# Changing a nanobody against an HNH endonuclease

The target is a bacterial HNH endonuclease: MAMARHKSRRDFLTGEDFLKAEREKARKLRQTKWWRRKCASGICYYCGRKFKPSELTMDHLIPLAQGGKSVRENLVPACKECNNKKKYLMPWEWDEYLARLKGGTNES

The starting nanobody, numbered sequentially along its chain: QVQLQESGGGLVQPGGSLRLSCAASGSLSSITLVGWYRQPPGKQREWVATIHITGVLNYADSVKGRFAISRDNAKNTVYLQMNDLKPEDTAVYYCNAQQPGRESWGQGTQVTVSS

Here is the predicted structure of the unmutated complex.
Amino acid sequence: MAMARHKSRRDFLTGEDFLKAEREKARKLRQTKWWRRKCASGICYYCGRKFKPSELTMDHLIPLAQGGKSVRENLVPACKECNNKKKYLMPWEWDEYLARLKGGTNES
Amino acid sequence: QVQLQESGGGLVQPGGSLRLSCAASGSLSSITLVGWYRQPPGKQREWVATIHITGVLNYADSVKGRFAISRDNAKNTVYLQMNDLKPEDTAVYYCNAQQPGRESWGQGTQVTVSS
């Protein structure tokens, strides 16, 4: 609930201000022991393949552009390939990719 | 959110075997990652093994060839078969489940390997 919001420009975060703030939160979270432990296995959340921990990217389950926030429950380690496909593919193409991974077996 | 309960820990001699079980309160078939972590005495929690929703299995180097993770979806249970146990495997073993927006941990089960 927006408590007593007034209409001044200073009380609104613009879309750019929201994204900037959330990216800074993500940058700080990337430097925490929590994130390092989450990457320590090297496992990509989406495909299950193992990588060096340094090769994993921080991915927002709900993208920042769609209102997702940089909080632990919205952040998963992802390999470059899955991160790029999620960012580049249309939502239904991404869903199809994930479905193929589950039905396609342990092919690497 | 799924609830997890570990069992099967205990005291065992070096070279022995134990099988840990992790019973889930709901379907494991929709869980992206299920796995085992352990916390040795005085050390930080460390990853042991995972099974991914695709069926891909992964193990920490220290346990490869000795431990085997498996899943029984009908029983909503994940297992960790631990063979050729060593004193350094002594730890509290935790089950972990990761799904979109949620992560669950069990309470842990103690494994002690002592001569």

Every structure here is a model, and every effect on binding comes from computation rather than experiment.

## Q98E

Problem: What happens when CDR3 of the starting binder gains a negative charge through Q98E?

Solution: Predicted affinity is essentially unchanged, so the starting sequence remains the parent. Q98 only grazes target K38 and Y45, whereas E98 forms salt bridges with R37 and K38 on a target helix. Binder P100 also settles against target Y45 and L61. The cost of stripping water from the charges may cancel the gain.

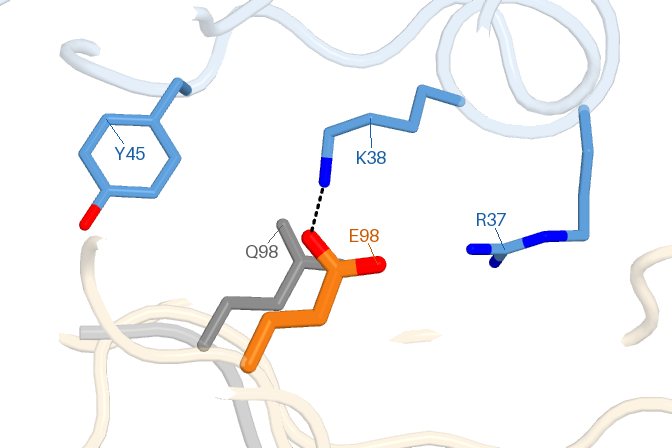
Q98E near target R37, K38 and Y45, with the old side chain gray, the new one orange and target residues blue. Dashes in these pictures mark polar contacts in a single prediction; the text goes by what most predictions agree on, which may be fewer bonds.

## L33F

Problem: How does an aromatic ring in CDR1, L33F, affect the parent?

Solution: The design comes out far behind in the prediction. F33 rests against target I43 and Y45, which leucine only brushes, and binder H52 and P100 gain contacts. However, framework W47 leaves target S41 and I43, and H52 loses its hydrogen bond to the target's Y46 backbone. In this setting, the ring seems to unsettle its neighbours.

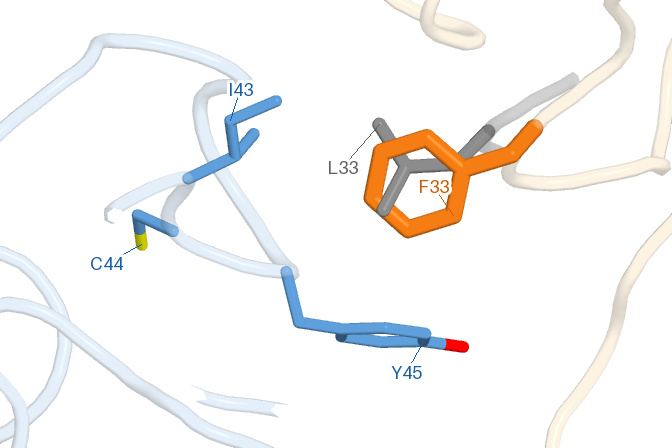
L33F beside target I43, C44 and Y45.

## G55V and P100S

Problem: What follows from pairing G55V in CDR2 with P100S in CDR3?

Solution: Predicted affinity decreases sharply, and the binder cannot be placed reliably. In the parent, G55 has no lasting contact and P100 only skims target Y45 and L61. Glycine permits unusual backbone angles and proline restricts them, so either change might reshape a loop.

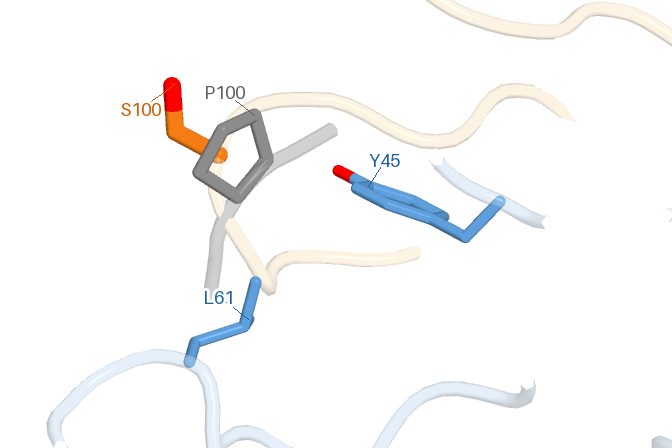
P100S overlaid on the parent's pose, with target Y45 and L61.

## T32S and G55P

Problem: How does the binder fare with T32S in CDR1 and G55P in CDR2?

Solution: It is predicted to bind much more weakly, with no dependable docked structure. The parent's T32 both hydrogen-bonds to target Y45 and lies against it. Serine keeps the hydroxyl but drops the methyl, while proline constrains the backbone at 55. Either could be responsible.

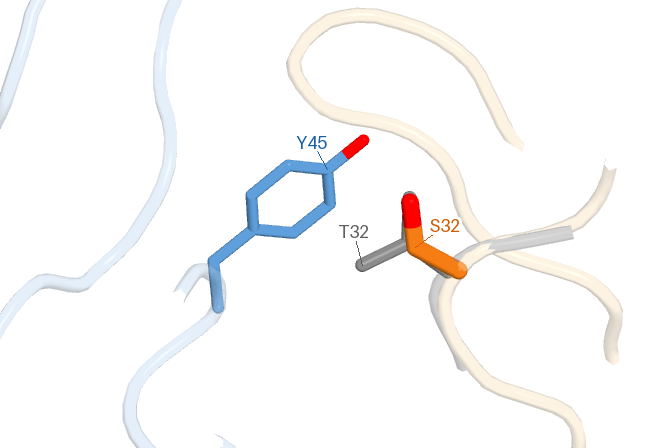
T32S superimposed on the parent's pose, next to target Y45.

## L33R and G55V

Problem: What is the effect of L33R in CDR1 together with G55V in CDR2?

Solution: This pair falls far behind in the prediction, and its placement is uncertain. Arginine brings charge to a position bordering target I43 and Y45, where it may fit poorly. Glycine 55 is also replaced, so the cause remains open.

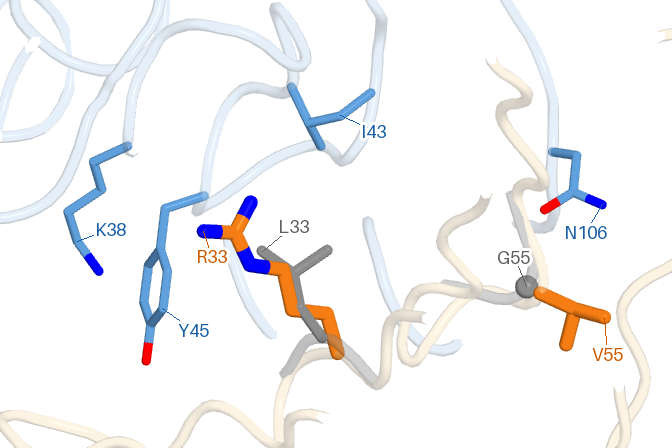
L33R and G55V overlaid on the parent's pose, with target K38, I43, Y45 and N106.

## T32L and N58T

Problem: What do T32L in CDR1 and N58T in CDR2 do together?

Solution: Predicted affinity decreases steeply, and no trustworthy binding arrangement emerges. Leucine lacks the hydroxyl that T32 offers target Y45. The parent's N58 lies against target I43 and hydrogen-bonds to the G48 backbone, which the shorter threonine may not reach.

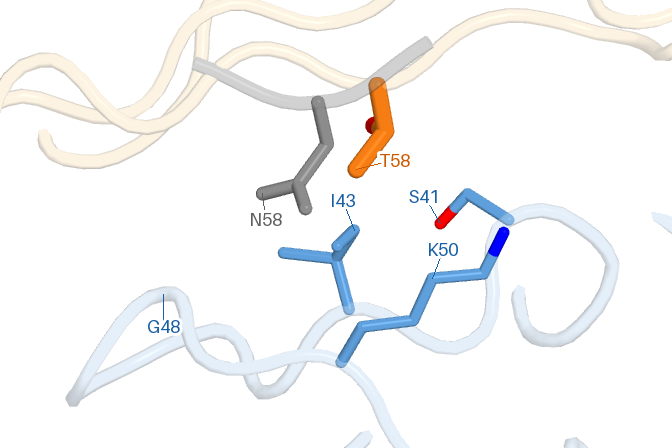
N58T among target S41, I43, G48 and K50.

## L33A and G55A

Problem: Suppose the binder takes alanine in both CDR1 and CDR2, as L33A and G55A?

Solution: Much weaker binding is predicted. Neither alanine holds a contact, and the binder shifts. Its T54 now meets target C47 and hydrogen-bonds to that backbone, but its W47 loses target S41 and I43. The original residues may matter by positioning others.

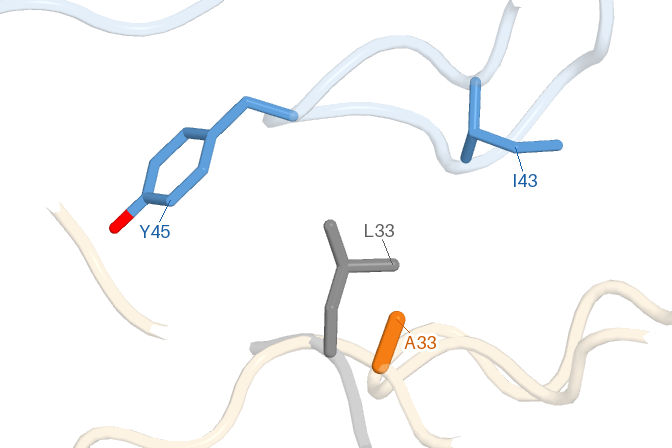
L33A near target I43 and Y45.

## Q98V and G101R

Problem: How does CDR3 respond to Q98V with G101R?

Solution: The design comes out far behind in the prediction. V98 sits against target Y45, and R101 hydrogen-bonds to target N74, where glycine only grazed L61 and E73. These added contacts do not explain the loss.

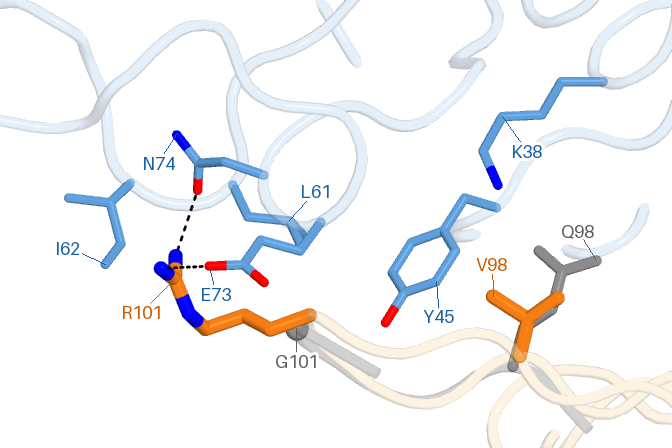
Q98V and G101R with target K38, Y45, L61, I62, E73 and N74.

## L33G and I53M

Problem: What results from L33G in CDR1 alongside I53M in CDR2?

Solution: Predicted affinity decreases greatly, and the modelled complex is unreliable. Glycine removes the side chain beside target I43 and Y45, possibly loosening CDR1. Methionine replaces an isoleucine that leans on target K102. This design alone cannot separate their effects.

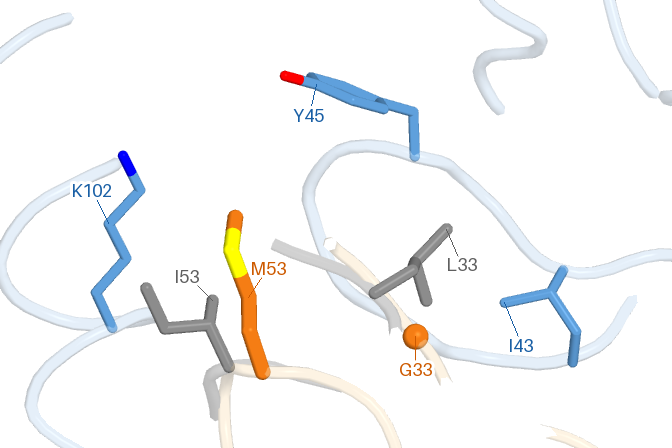
L33G and I53M with target I43, Y45 and K102.

## T32I

Problem: What does T32I, alone in CDR1, do?

Solution: The binder is predicted to bind more weakly. Isoleucine is branched like threonine and still lies against target Y45, but the hydrogen bond disappears. This suggests that the hydroxyl contributes something that nonpolar bulk cannot replace.

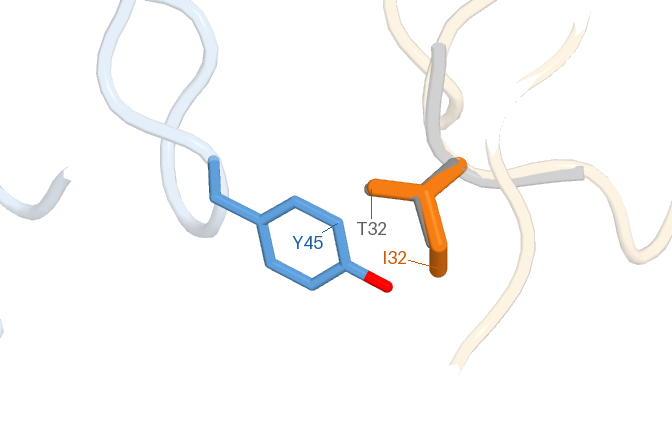
T32I beside target Y45.

## H52L

Problem: How does H52L in CDR2 compare with the parent?

Solution: It lands far behind in the prediction, without a credible placement. H52 hydrogen-bonds to the backbone of target Y45, Y46 and G48 and nestles against C47 and G48. Leucine's side chain cannot form such bonds, so the binder probably loses an anchor on this loop.

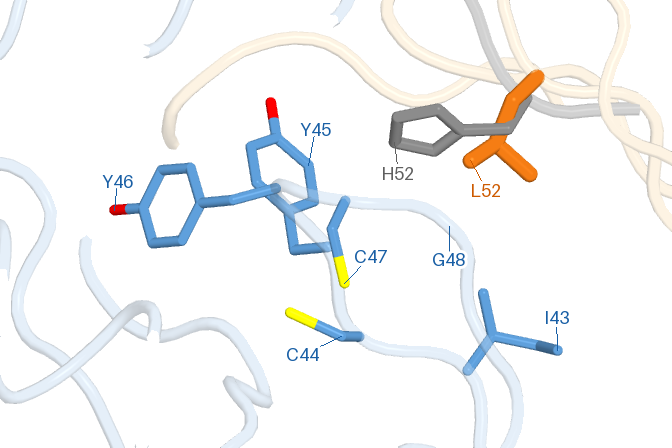
H52L overlaid on the parent's pose, with target I43, C44, Y45, Y46, C47 and G48.

## I53M

Problem: What does the CDR2 change I53M do by itself?

Solution: Predicted affinity decreases. Both residues rest against K102 on a target helix, so the contacts offer no explanation. Methionine is more flexible and may cost more to hold in place.

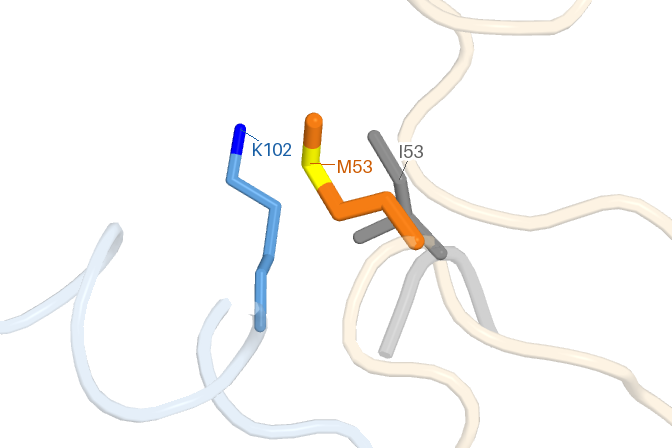
I53M next to target K102.

## V56H

Problem: What comes of V56H in CDR2?

Solution: The design is predicted to bind more tightly and becomes the parent. Valine meets only target G48, while histidine extends to R49 as well. Binder T54 also gains a hydrogen bond to the target's C47 backbone. The broader ring plausibly seats CDR2 more snugly against this loop.

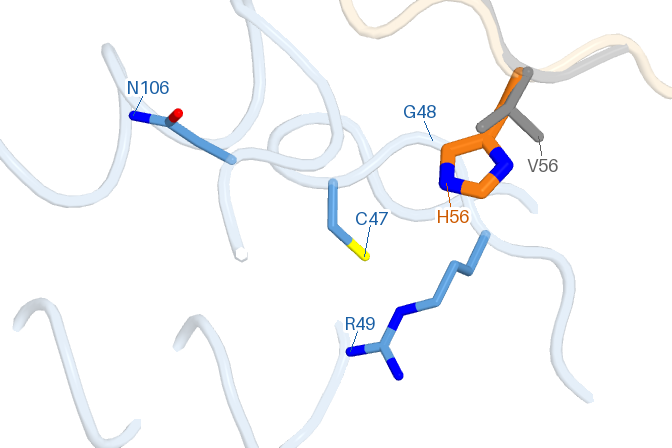
V56H with target C47, G48, R49 and N106.

## H56S

Problem: With V56H in the parent, what does H56S do?

Solution: Predicted affinity decreases markedly. Serine loses target R49 and only brushes G48, and binder T54 loses its bond to the target's C47 backbone. A new hydrogen bond from binder Q98 to target K38 does not compensate. Position 56 appears to need reach as well as any polarity.

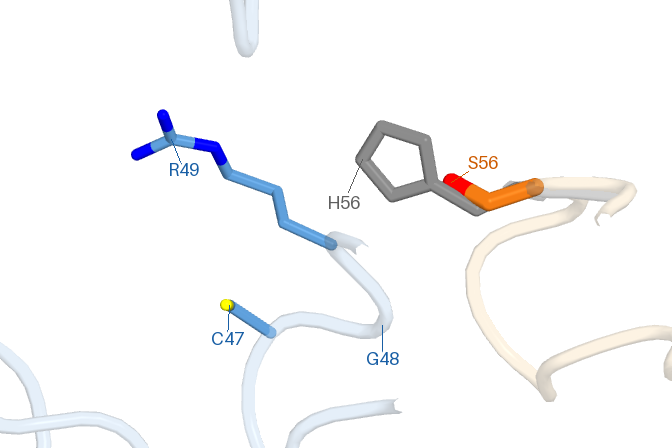
H56S near target C47, G48 and R49.

## I53N and N58T

Problem: How do I53N and N58T, both in CDR2, affect the V56H parent?

Solution: The pair is predicted to bind far more weakly, and its docking is doubtful. Asparagine puts a polar group where isoleucine meets target K102, while threonine may disturb the hold on target I43 and G48. N58T is never tried alone, so its share is unknown.

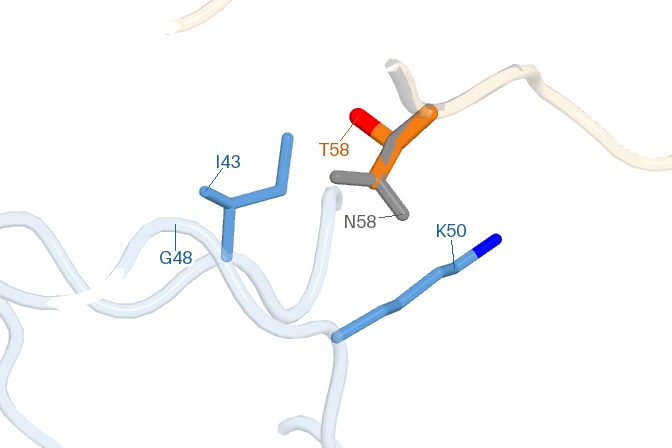
N58T superimposed on the parent's pose, with target I43, G48 and K50.

## T32S and T54Y

Problem: What happens with T32S in CDR1 and T54Y in CDR2?

Solution: The prediction puts this design far behind, with no reliable binding geometry. The parent's T54 hydrogen-bonds to the target's C47 backbone and touches target L101, a space that tyrosine may overcrowd. Trimming T32 beside target Y45 could also contribute.

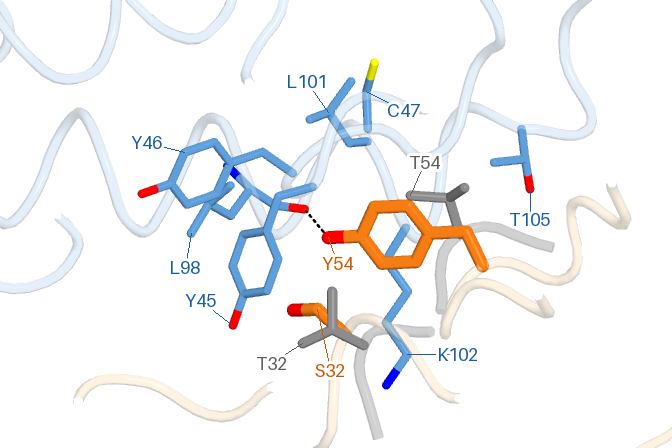
T32S and T54Y with target Y45, Y46, C47, L98, L101, K102 and T105.

## L33F and G101F

Problem: How does the V56H parent respond to L33F in CDR1 plus G101F in CDR3?

Solution: The design comes out ahead in the prediction, and both changes enter the parent. F101 lies against target L61, I62 and N74, a patch that glycine leaves largely uncovered, while F33 only skims target Y45. Binder N58 gains contact with target K50, and binder Q98 rests on target Y45 and hydrogen-bonds to K38. Binder H52 loses its bond to the target's G48 backbone.

Covering the largely nonpolar patch is a plausible source of the gain, especially as L33F alone hurt the starting design. Still, G101F is not isolated and the parent differs, so neither change can claim the credit.

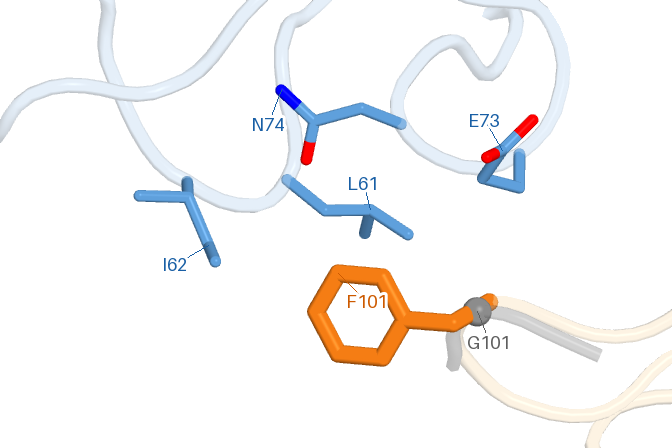
G101F with target L61, I62, E73 and N74.

## H56S and Q98E

Problem: What do H56S in CDR2 and Q98E in CDR3 do to the parent carrying V56H, L33F and G101F?

Solution: Predicted affinity decreases, and the parent stands. E98 replaces a hydrogen bond to target K38 with a salt bridge and stays against Y45, while binder E103 and W105 engage target R37. But S56 loses target R49 and only grazes C47 and G48, and binder T54 lets go of target C47. Given the earlier single changes, serine is the likelier cause.

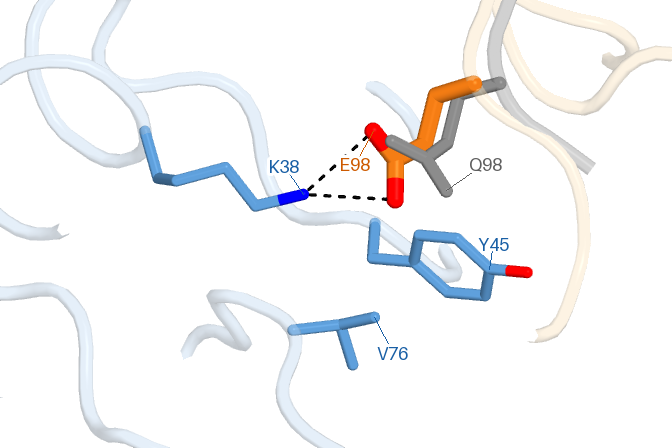
Q98E near target K38, Y45 and V76.

## What the target wants from a binder

The best design carries L33F, V56H and G101F, and comes out far ahead of the start in the prediction, with a confidently modelled interface.

Its sequence is: QVQLQESGGGLVQPGGSLRLSCAASGSLSSITFVGWYRQPPGKQREWVATIHITGHLNYADSVKGRFAISRDNAKNTVYLQMNDLKPEDTAVYYCNAQQPFRESWGQGTQVTVSS

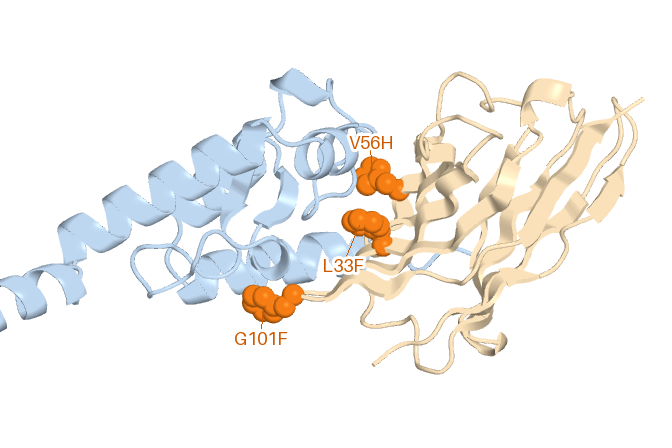
The final complex, with the target pale blue, the binder pale orange and side chains that differ from the start as orange spheres.

The predictions favor a close fit to the target loop from S41 to K50. In the binder, that means T32 with its hydroxyl at target Y45, H52 bonding to the loop's backbone, a compact T54 at target C47, and a histidine at 56 spanning target G48 and R49. Binder W47, T50 and N58 cover target I43, with N58 also bonding to the target's G48 backbone. At binder 53, isoleucine is preferred to methionine against target K102.

In CDR3, the favored design sets an aromatic F101 against target L61, I62 and N74, while Q98 and E103 offer polar and acidic partners to target K38. F33 is supported only in combination with H56 and F101.

The predictions argue against purely nonpolar replacements at binder 32 or 52 and against serine at 56. Keeping binder G55 and N58 is prudent, though both were changed only in pairs. Extra salt bridges or contacts do not guarantee higher predicted affinity, particularly when the hold on the target loop loosens.